Scientist: A tryptophan stands out in this site, on a strand that runs among helices. It belongs to our target, an RloB-like protein from Streptosporangium canum, possibly a single domain.

The target sequence is MRQVQEITESSKGDHLSVVREAVSRVSNEYDAVWCVLDTELDETLTAAMLREARRGPVEIGLSTPCFEFWLILHHVDCARPFQSAEDAKRKLREIVPSWSESNTRFADFADGIDAACRRAQKLSPDSGEPLKNPSTGVRQLVARLQSGSEAR

The starting minibinder is KEEIKEKLFSELFLLLILSIIKALKKNFSPSDYEIEVKEGENSFEVLIKIKGRKILIIFKKKKKNGELIIIK

Predicted starting complex, target first:
């Protein structure tokens, strides 16, 4: 009997289960399957997520420490290392005082996507260093959507 | 504007939807694409249909214990 995986932890199992779900969805029905996830500055978790994604293959958009860094880049340049995901959330709240995890509005970020992409690319040109603190690969997903000319 | 639509996208992970919408509107007209969102137990699924292409995006729920509820 072949078990599921040797790398299973209560909180980190949720990250890996999302990647495995995406891998299970890979088929000829989709031209691409993506996962968008946080690294949380965890090297072991990040390596496990990347290893699992290659089985699809699944494209993976990782943000270090978390997705809120992508949101920060909508407003400002930021290259200072964060101590945690909470540190990044605190920075975002300083930039957008009305923001919270339960009150995130499109209007606060709608005009910043091009700048966010440029800032993300400057920090990590090829997204080859997903644990670089800070970084985000969400720009690669955006670029994939904008290059729809390859589809037909 | 759209209170229900804004409430639907108030969760942090669904702000990826904003990024997707703005990216699509830059290069495509609204008739060129369709976006479908499904909520699962541990993740959200976003299916984007663009000019015959289908791209599936799965991302992890941040607060799976129900602190943040998406209401359609």

Colleague: In that design, the binder's third strand pairs with the target strand carrying Trp34, while its helix lies against neighbouring target helices. Every structure and affinity here is computed, with no measurement behind it.

Scientist: Each round changes the binder, starting from the best design so far, the incumbent. What does leucine 68 to proline do?

Colleague: Predicted affinity is about the same, so the incumbent stays. Neither residue at this loop position holds a contact with the target.

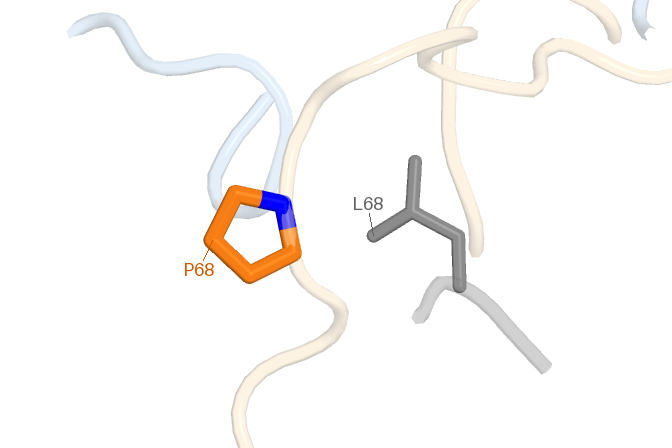
Leucine 68 to proline, with the old side chain gray, the new one orange, and target residues, otherwise blue, too distant to draw. Here and below, any dashes link polar atoms that lie close in one sampled model; only those that persist from model to model count as bonds in the text.

Scientist: What about glutamate 6 to tyrosine, isoleucine 55 to leucine and lysine 60 to tyrosine together?

Colleague: They are expected to reduce affinity and are dropped. Loop position 6 stays out of contact. On the third strand, Tyr60 keeps the lysine's partners and adds a backbone hydrogen bond to target Val36, but Leu55 only grazes target Ala32, where isoleucine packs. No single change can be blamed.

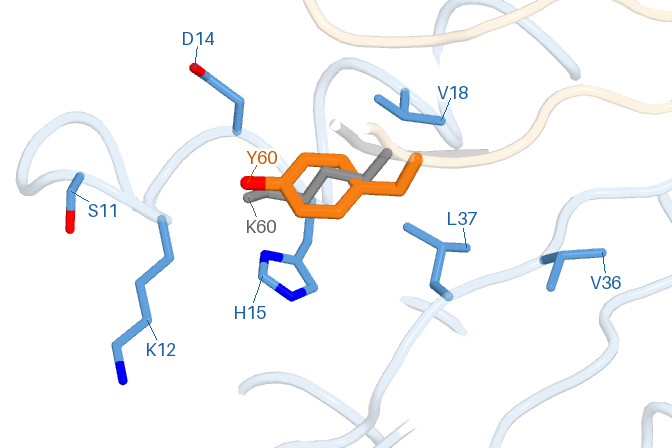
Lysine 60 to tyrosine, near target Asp14, His15, Val18 and Val36.

Scientist: And leucine 12 to phenylalanine and leucine 15 to tryptophan in the helix, with arginine 53 to tyrosine on the third strand?

Colleague: Predicted affinity is lower, and the incumbent stands. Trp15 reaches more of the target's aromatic patch, including Trp70 and His74, and Tyr53 adds target Gly148. However, Phe12 loses target Glu68 and Leu71, keeping only Phe67. The larger rings may shift the helix.

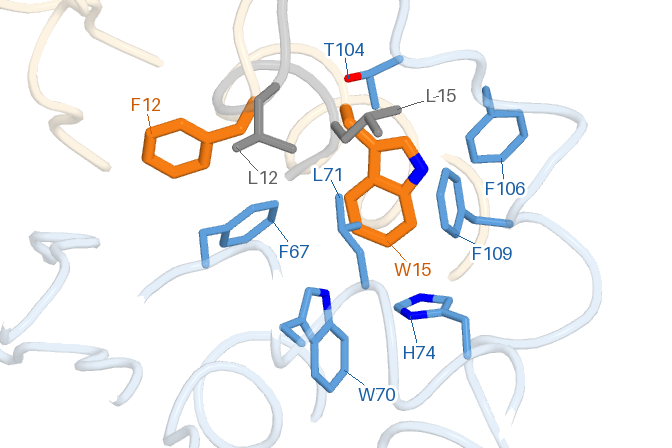
Leucine 15 to tryptophan and leucine 12 to phenylalanine, beside target Phe67, Trp70, Leu71 and Phe106.

Scientist: How does phenylalanine 59 to threonine fare, on the third strand?

Colleague: It is expected to enhance affinity and is carried forward. Both residues pack against target Val36, but threonine also hydrogen-bonds to its backbone. Threonine suits strands, and its hydroxyl probably reinforces the pairing.

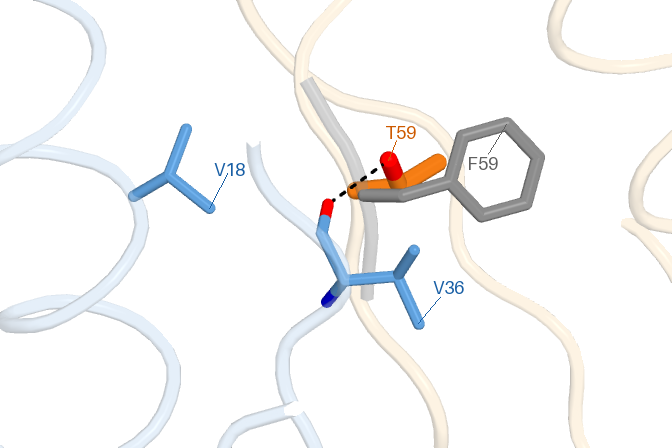
Phenylalanine 59 to threonine, near target Val18 and Val36.

Scientist: Along that strand, leucine 56 to glutamine?

Colleague: Predicted affinity is much lower, so leucine stays. The backbone bonds to target Ala32 and Trp34 survive, but packing against target Arg25 and Val33 goes, leaving Tyr30. A polar amide seems a poor substitute in this largely hydrophobic niche.

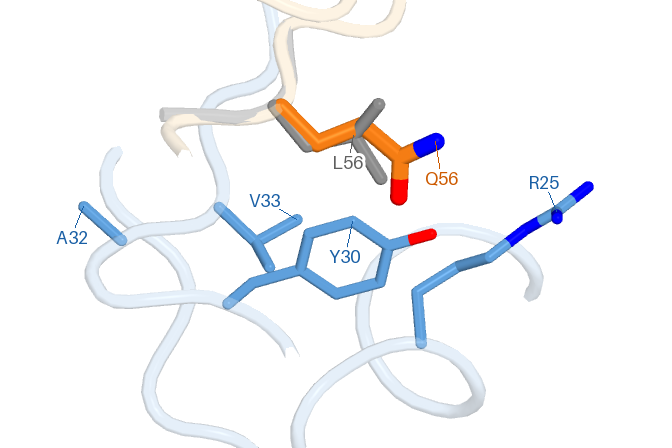
Leucine 56 to glutamine, among target Arg25, Tyr30, Ala32 and Val33.

Scientist: And nearby, lysine 54 to threonine?

Colleague: Expected affinity hardly moves, and lysine remains. Either residue rests on target Tyr30 and bonds to Asp31 through its own backbone, so the charge appears dispensable.

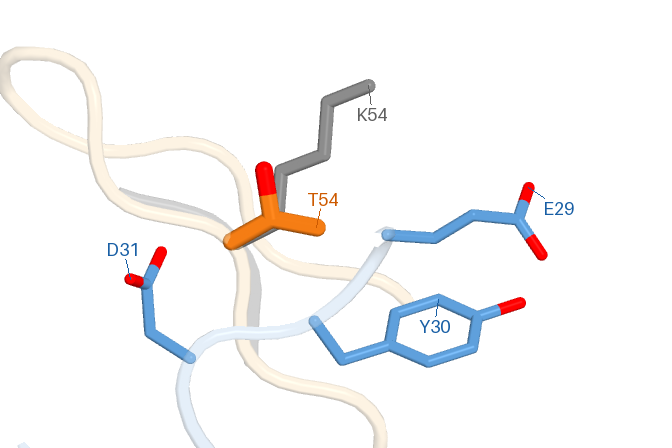
Lysine 54 to threonine, beside target Glu29, Tyr30 and Asp31.

Scientist: What of phenylalanine 28 to tyrosine, in the loop after the helix?

Colleague: There is no clear shift in predicted affinity, so it isn't kept. The ring trades packing against target Ser149 for glancing contact with Leu145 and Gln146.

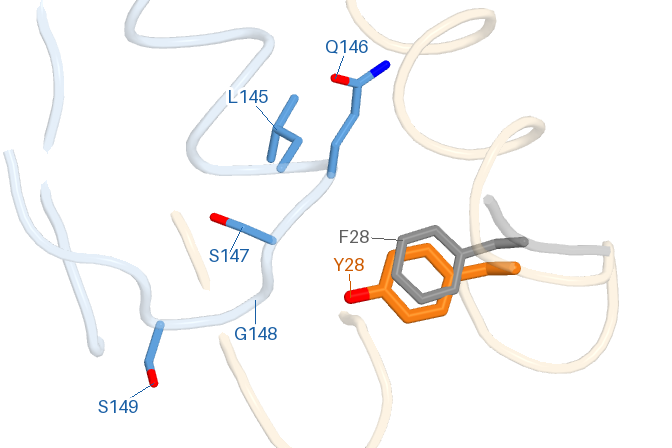
Phenylalanine 28 to tyrosine, along target Leu145 to Ser149.

Scientist: Back in the helix, leucine 24 to tryptophan?

Colleague: That is expected to reduce affinity and is discarded. Leucine brushes target Leu145, while tryptophan holds no contact. So small a loss explains little; the bulk might disturb the binder's own packing.

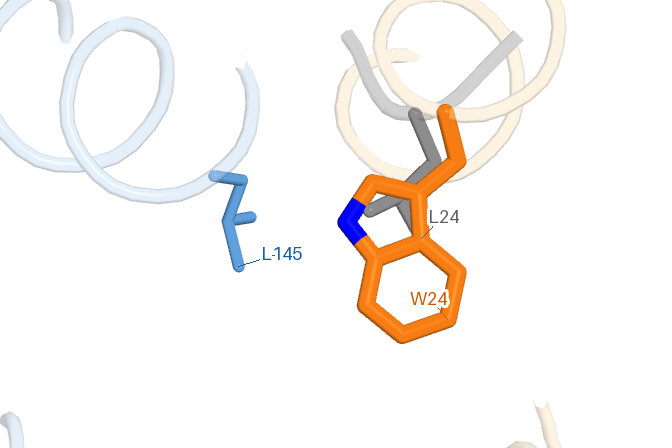
Leucine 24 to tryptophan, near target Leu145.

Scientist: Suppose we combine glutamate 11 to serine, isoleucine 50 to leucine and isoleucine 58 to leucine?

Colleague: Predicted affinity is higher, making this the incumbent. In the helix, Ser11 keeps a hydrogen bond to target Thr104 and gains one to the Glu101 backbone. Leu50, on the second strand, still skims target Leu145. Leu58, on the third, keeps its pairing and packs against target Glu21 and Ala22, though no longer Val18. Binder Leu24 also settles against target Leu145. The credit can't be divided.

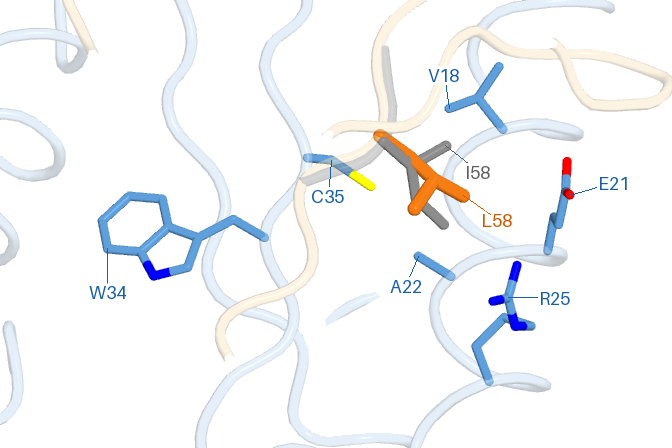
Isoleucine 58 to leucine, beside target Val18, Glu21, Ala22 and Trp34.

Scientist: Then alanine 23 to tyrosine, lysine 54 to arginine and lysine 60 to histidine?

Colleague: The set is expected to reduce affinity sharply and is dropped. In the helix, Tyr23 adds a hydrogen bond to the target's Gln146 backbone, and Arg54 gains a salt bridge with target Glu29. Yet His60 loses target Ser11 and Asp14, and the binder's own Ser11 loses both hydrogen bonds. Losing a positive charge near Asp14 may matter, but that change isn't isolated.

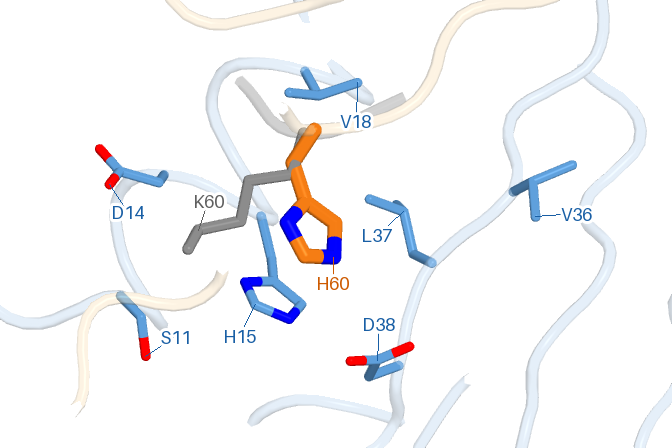
Lysine 60 to histidine, near target Asp14, His15 and Leu37.

Scientist: What happens with leucine 16 to phenylalanine, mid-helix?

Colleague: Predicted affinity is lower, so leucine is retained. The ring keeps target Val36 and Phe67 and adds Val138 and Leu141, but binder Ser11, Lys22 and Ala23 each lose a contact. It may wedge the helix out of place.

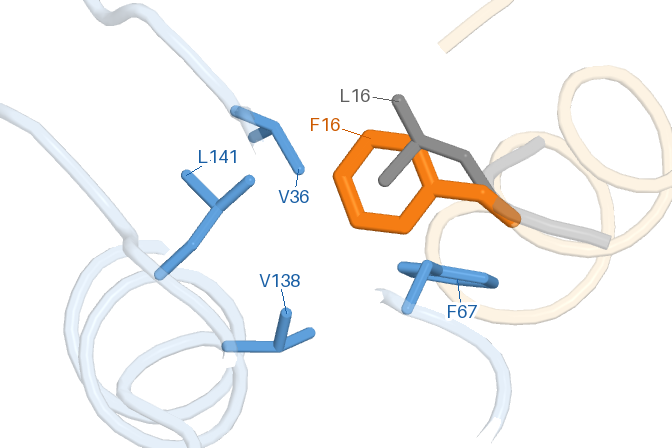
Leucine 16 to phenylalanine, among target Val36, Phe67, Val138 and Leu141.

Scientist: How about serine 19 to glutamate, arginine 53 to lysine and lysine 60 to proline?

Colleague: Together they are expected to reduce affinity, and the incumbent holds. In the helix, Glu19 keeps serine's hydrogen bond to target Trp70 and adds one to His74, while Lys53 stays against target Asp31. Pro60 leaves target Asp14 and His15 for Val18 and Leu37. With no charge or backbone NH, proline is a plausible but unproven cause.

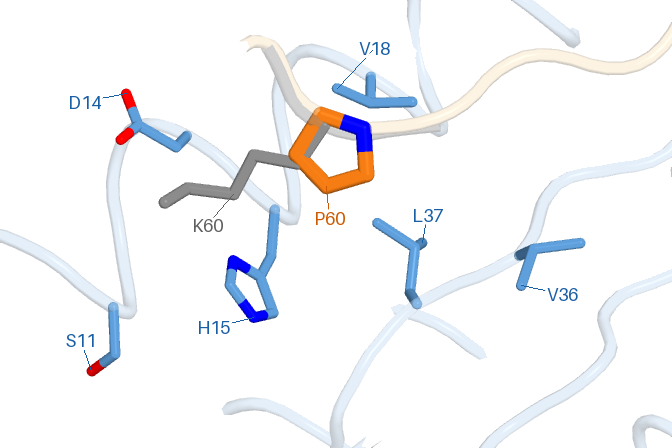
Lysine 60 to proline, near target Asp14, His15, Val18 and Leu37.

Scientist: And lysine 26 to proline, near the helix's end?

Colleague: Lower predicted affinity rules it out. The salt bridge with target Asp114 and the packing against Gln146 both disappear, and proline may distort the helix too.

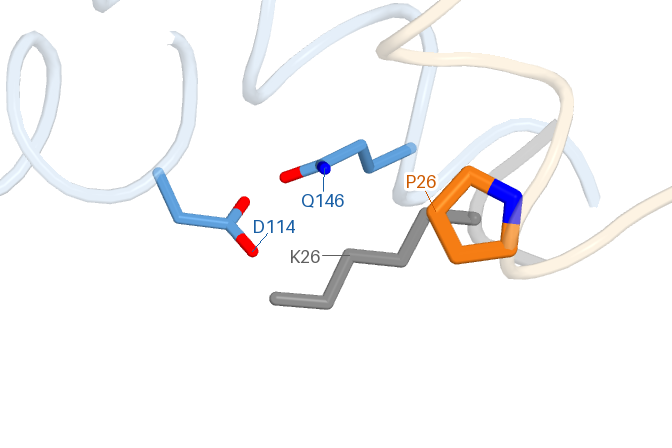
Lysine 26 to proline, near target Asp114 and Gln146.

Scientist: What about serine 19 to glutamate with alanine 23 to isoleucine and phenylalanine 28 to tryptophan?

Colleague: Predicted affinity is essentially level, so none is adopted. Glu19 again bonds to target Trp70 and His74, Ile23 adds target Ile113, and Trp28 bonds to the target's Leu145 backbone. Binder Leu12, Leu14 and Leu16 each lose a contact, perhaps offsetting those gains.

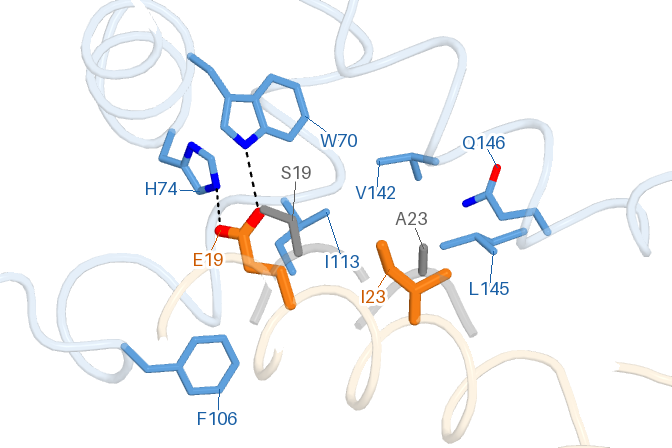
Serine 19 to glutamate and alanine 23 to isoleucine, near target Trp70, His74, Ile113 and Leu145.

Scientist: Also in the helix, lysine 22 to glutamine?

Colleague: It is expected to leave affinity much as it is, and lysine stays. Glutamine keeps target Ile113 but loses the packing and hydrogen bond at Ala110, which apparently contribute little.

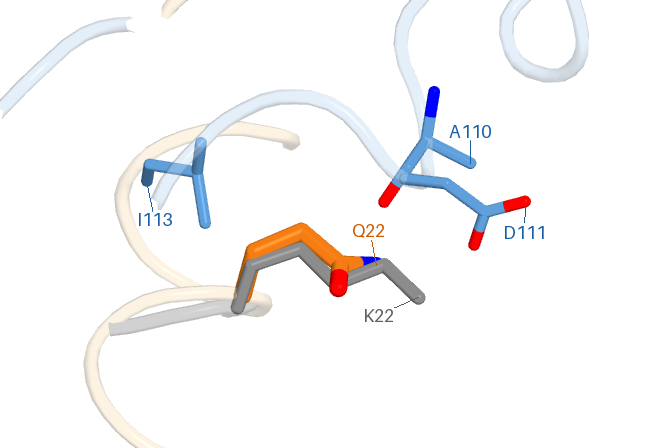
Lysine 22 to glutamine, beside target Ala110, Asp111 and Ile113.

Scientist: And arginine 53 to lysine by itself?

Colleague: Predicted affinity is similar, so arginine remains. Both positive side chains lie against target Asp31, with lysine adding Ser149. Since Glu19 also appears in a neutral round, suspicion for the earlier trio shifts further toward Pro60.

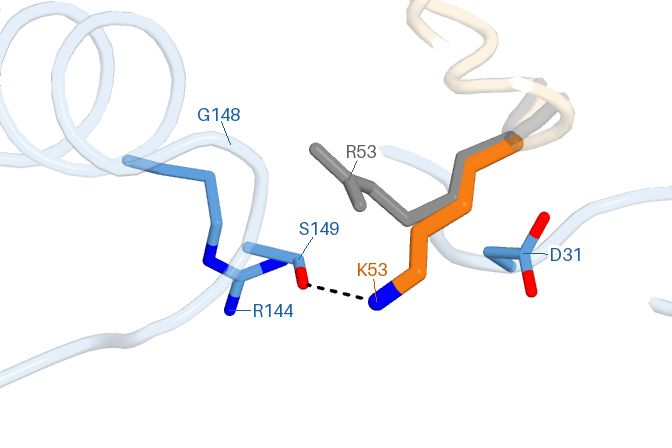
Arginine 53 to lysine, near target Asp31 and Ser149.

Scientist: What does leucine 14 to isoleucine do in the helix?

Colleague: It is expected to reduce affinity and is set aside. Contact with target Phe106 vanishes, as do binder Ser11's hydrogen bonds. Isoleucine branches closer to the backbone, which may suit both the helix and the reach to that ring less well.

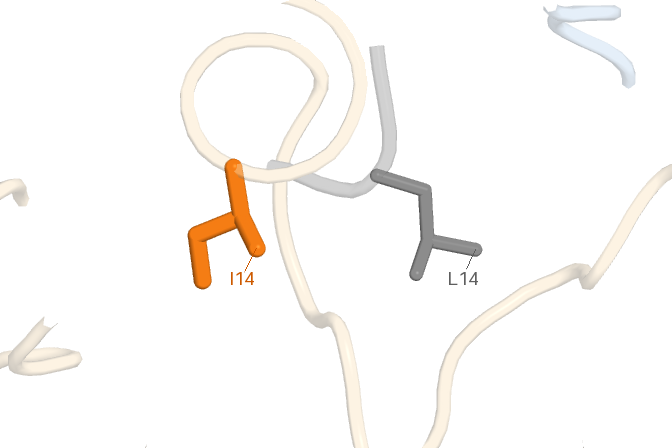
Leucine 14 to isoleucine, with no target residue close enough to draw.

Scientist: And lysine 1 to methionine, at the binder's tip?

Colleague: Predicted affinity is higher, and the change is kept. Neither residue contacts the target. Elsewhere, binder Lys62 gains a salt bridge with target Asp38, binder Asn65 bonds to the target's Glu101 backbone, and binder Ile55 loses target Ala32. The contacts don't reveal how so remote a change helps.

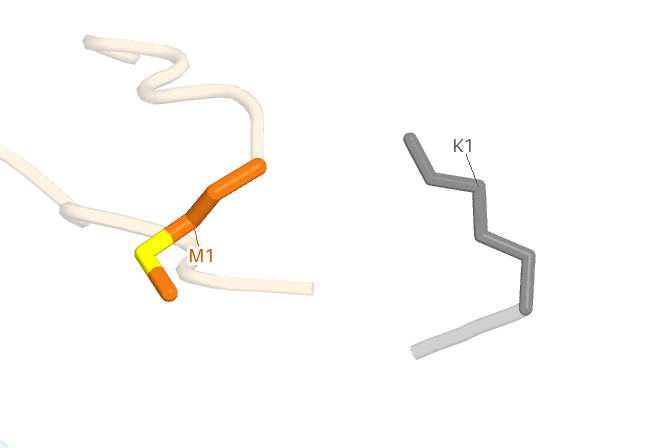
Lysine 1 to methionine, with no target residue close enough to draw.

Scientist: Which design comes out best overall?

Colleague: That one, carrying Met1, Ser11, Leu50, Leu58 and Thr59. Its modelled interface is confident, and its predicted affinity is much higher than the starting design's.

Its sequence is MEEIKEKLFSSLFLLLILSIIKALKKNFSPSDYEIEVKEGENSFEVLIKLKGRKILILTKKKKKNGELIIIK

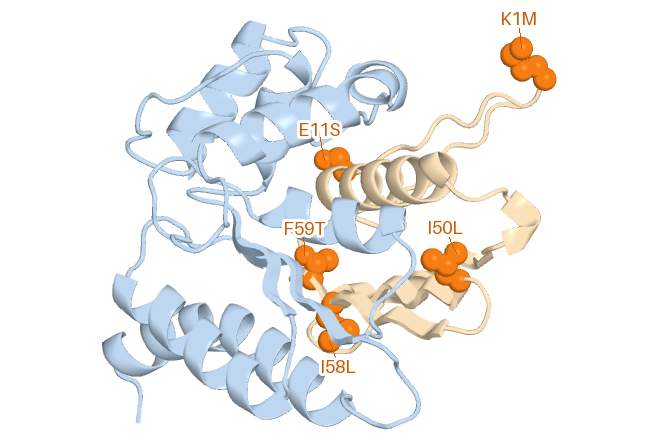
The final complex, with the target pale blue, the binder pale orange and the changed side chains as orange spheres.

Scientist: So what does this target want from a binder?

Colleague: The predictions favor a strand paired with target Asp31 through Val36. It carries hydrophobic Leu56 against target Tyr30 and Val33, and Thr59 offering a hydroxyl to the target's Val36 backbone. Lys60 near target Asp14 looks worth keeping, although its replacements all come with other changes.

On the helix, they favor leucines at 12, 14, 15 and 16, against a target surface that includes Phe67, Leu71 and Phe106, and at 24, against target Leu145. Position 19 offers a hydrogen-bond acceptor to target Trp70, and position 11 bonds to the target's loop around Glu101. Positions 22, 28, 53 and 54 tolerate some variation.

They disfavor glutamine at 56, proline at 26, isoleucine at 14 and bulky rings at 16 or 24. Extra contacts at one position often come with losses along the helix, so the fit of the whole interface is the better guide.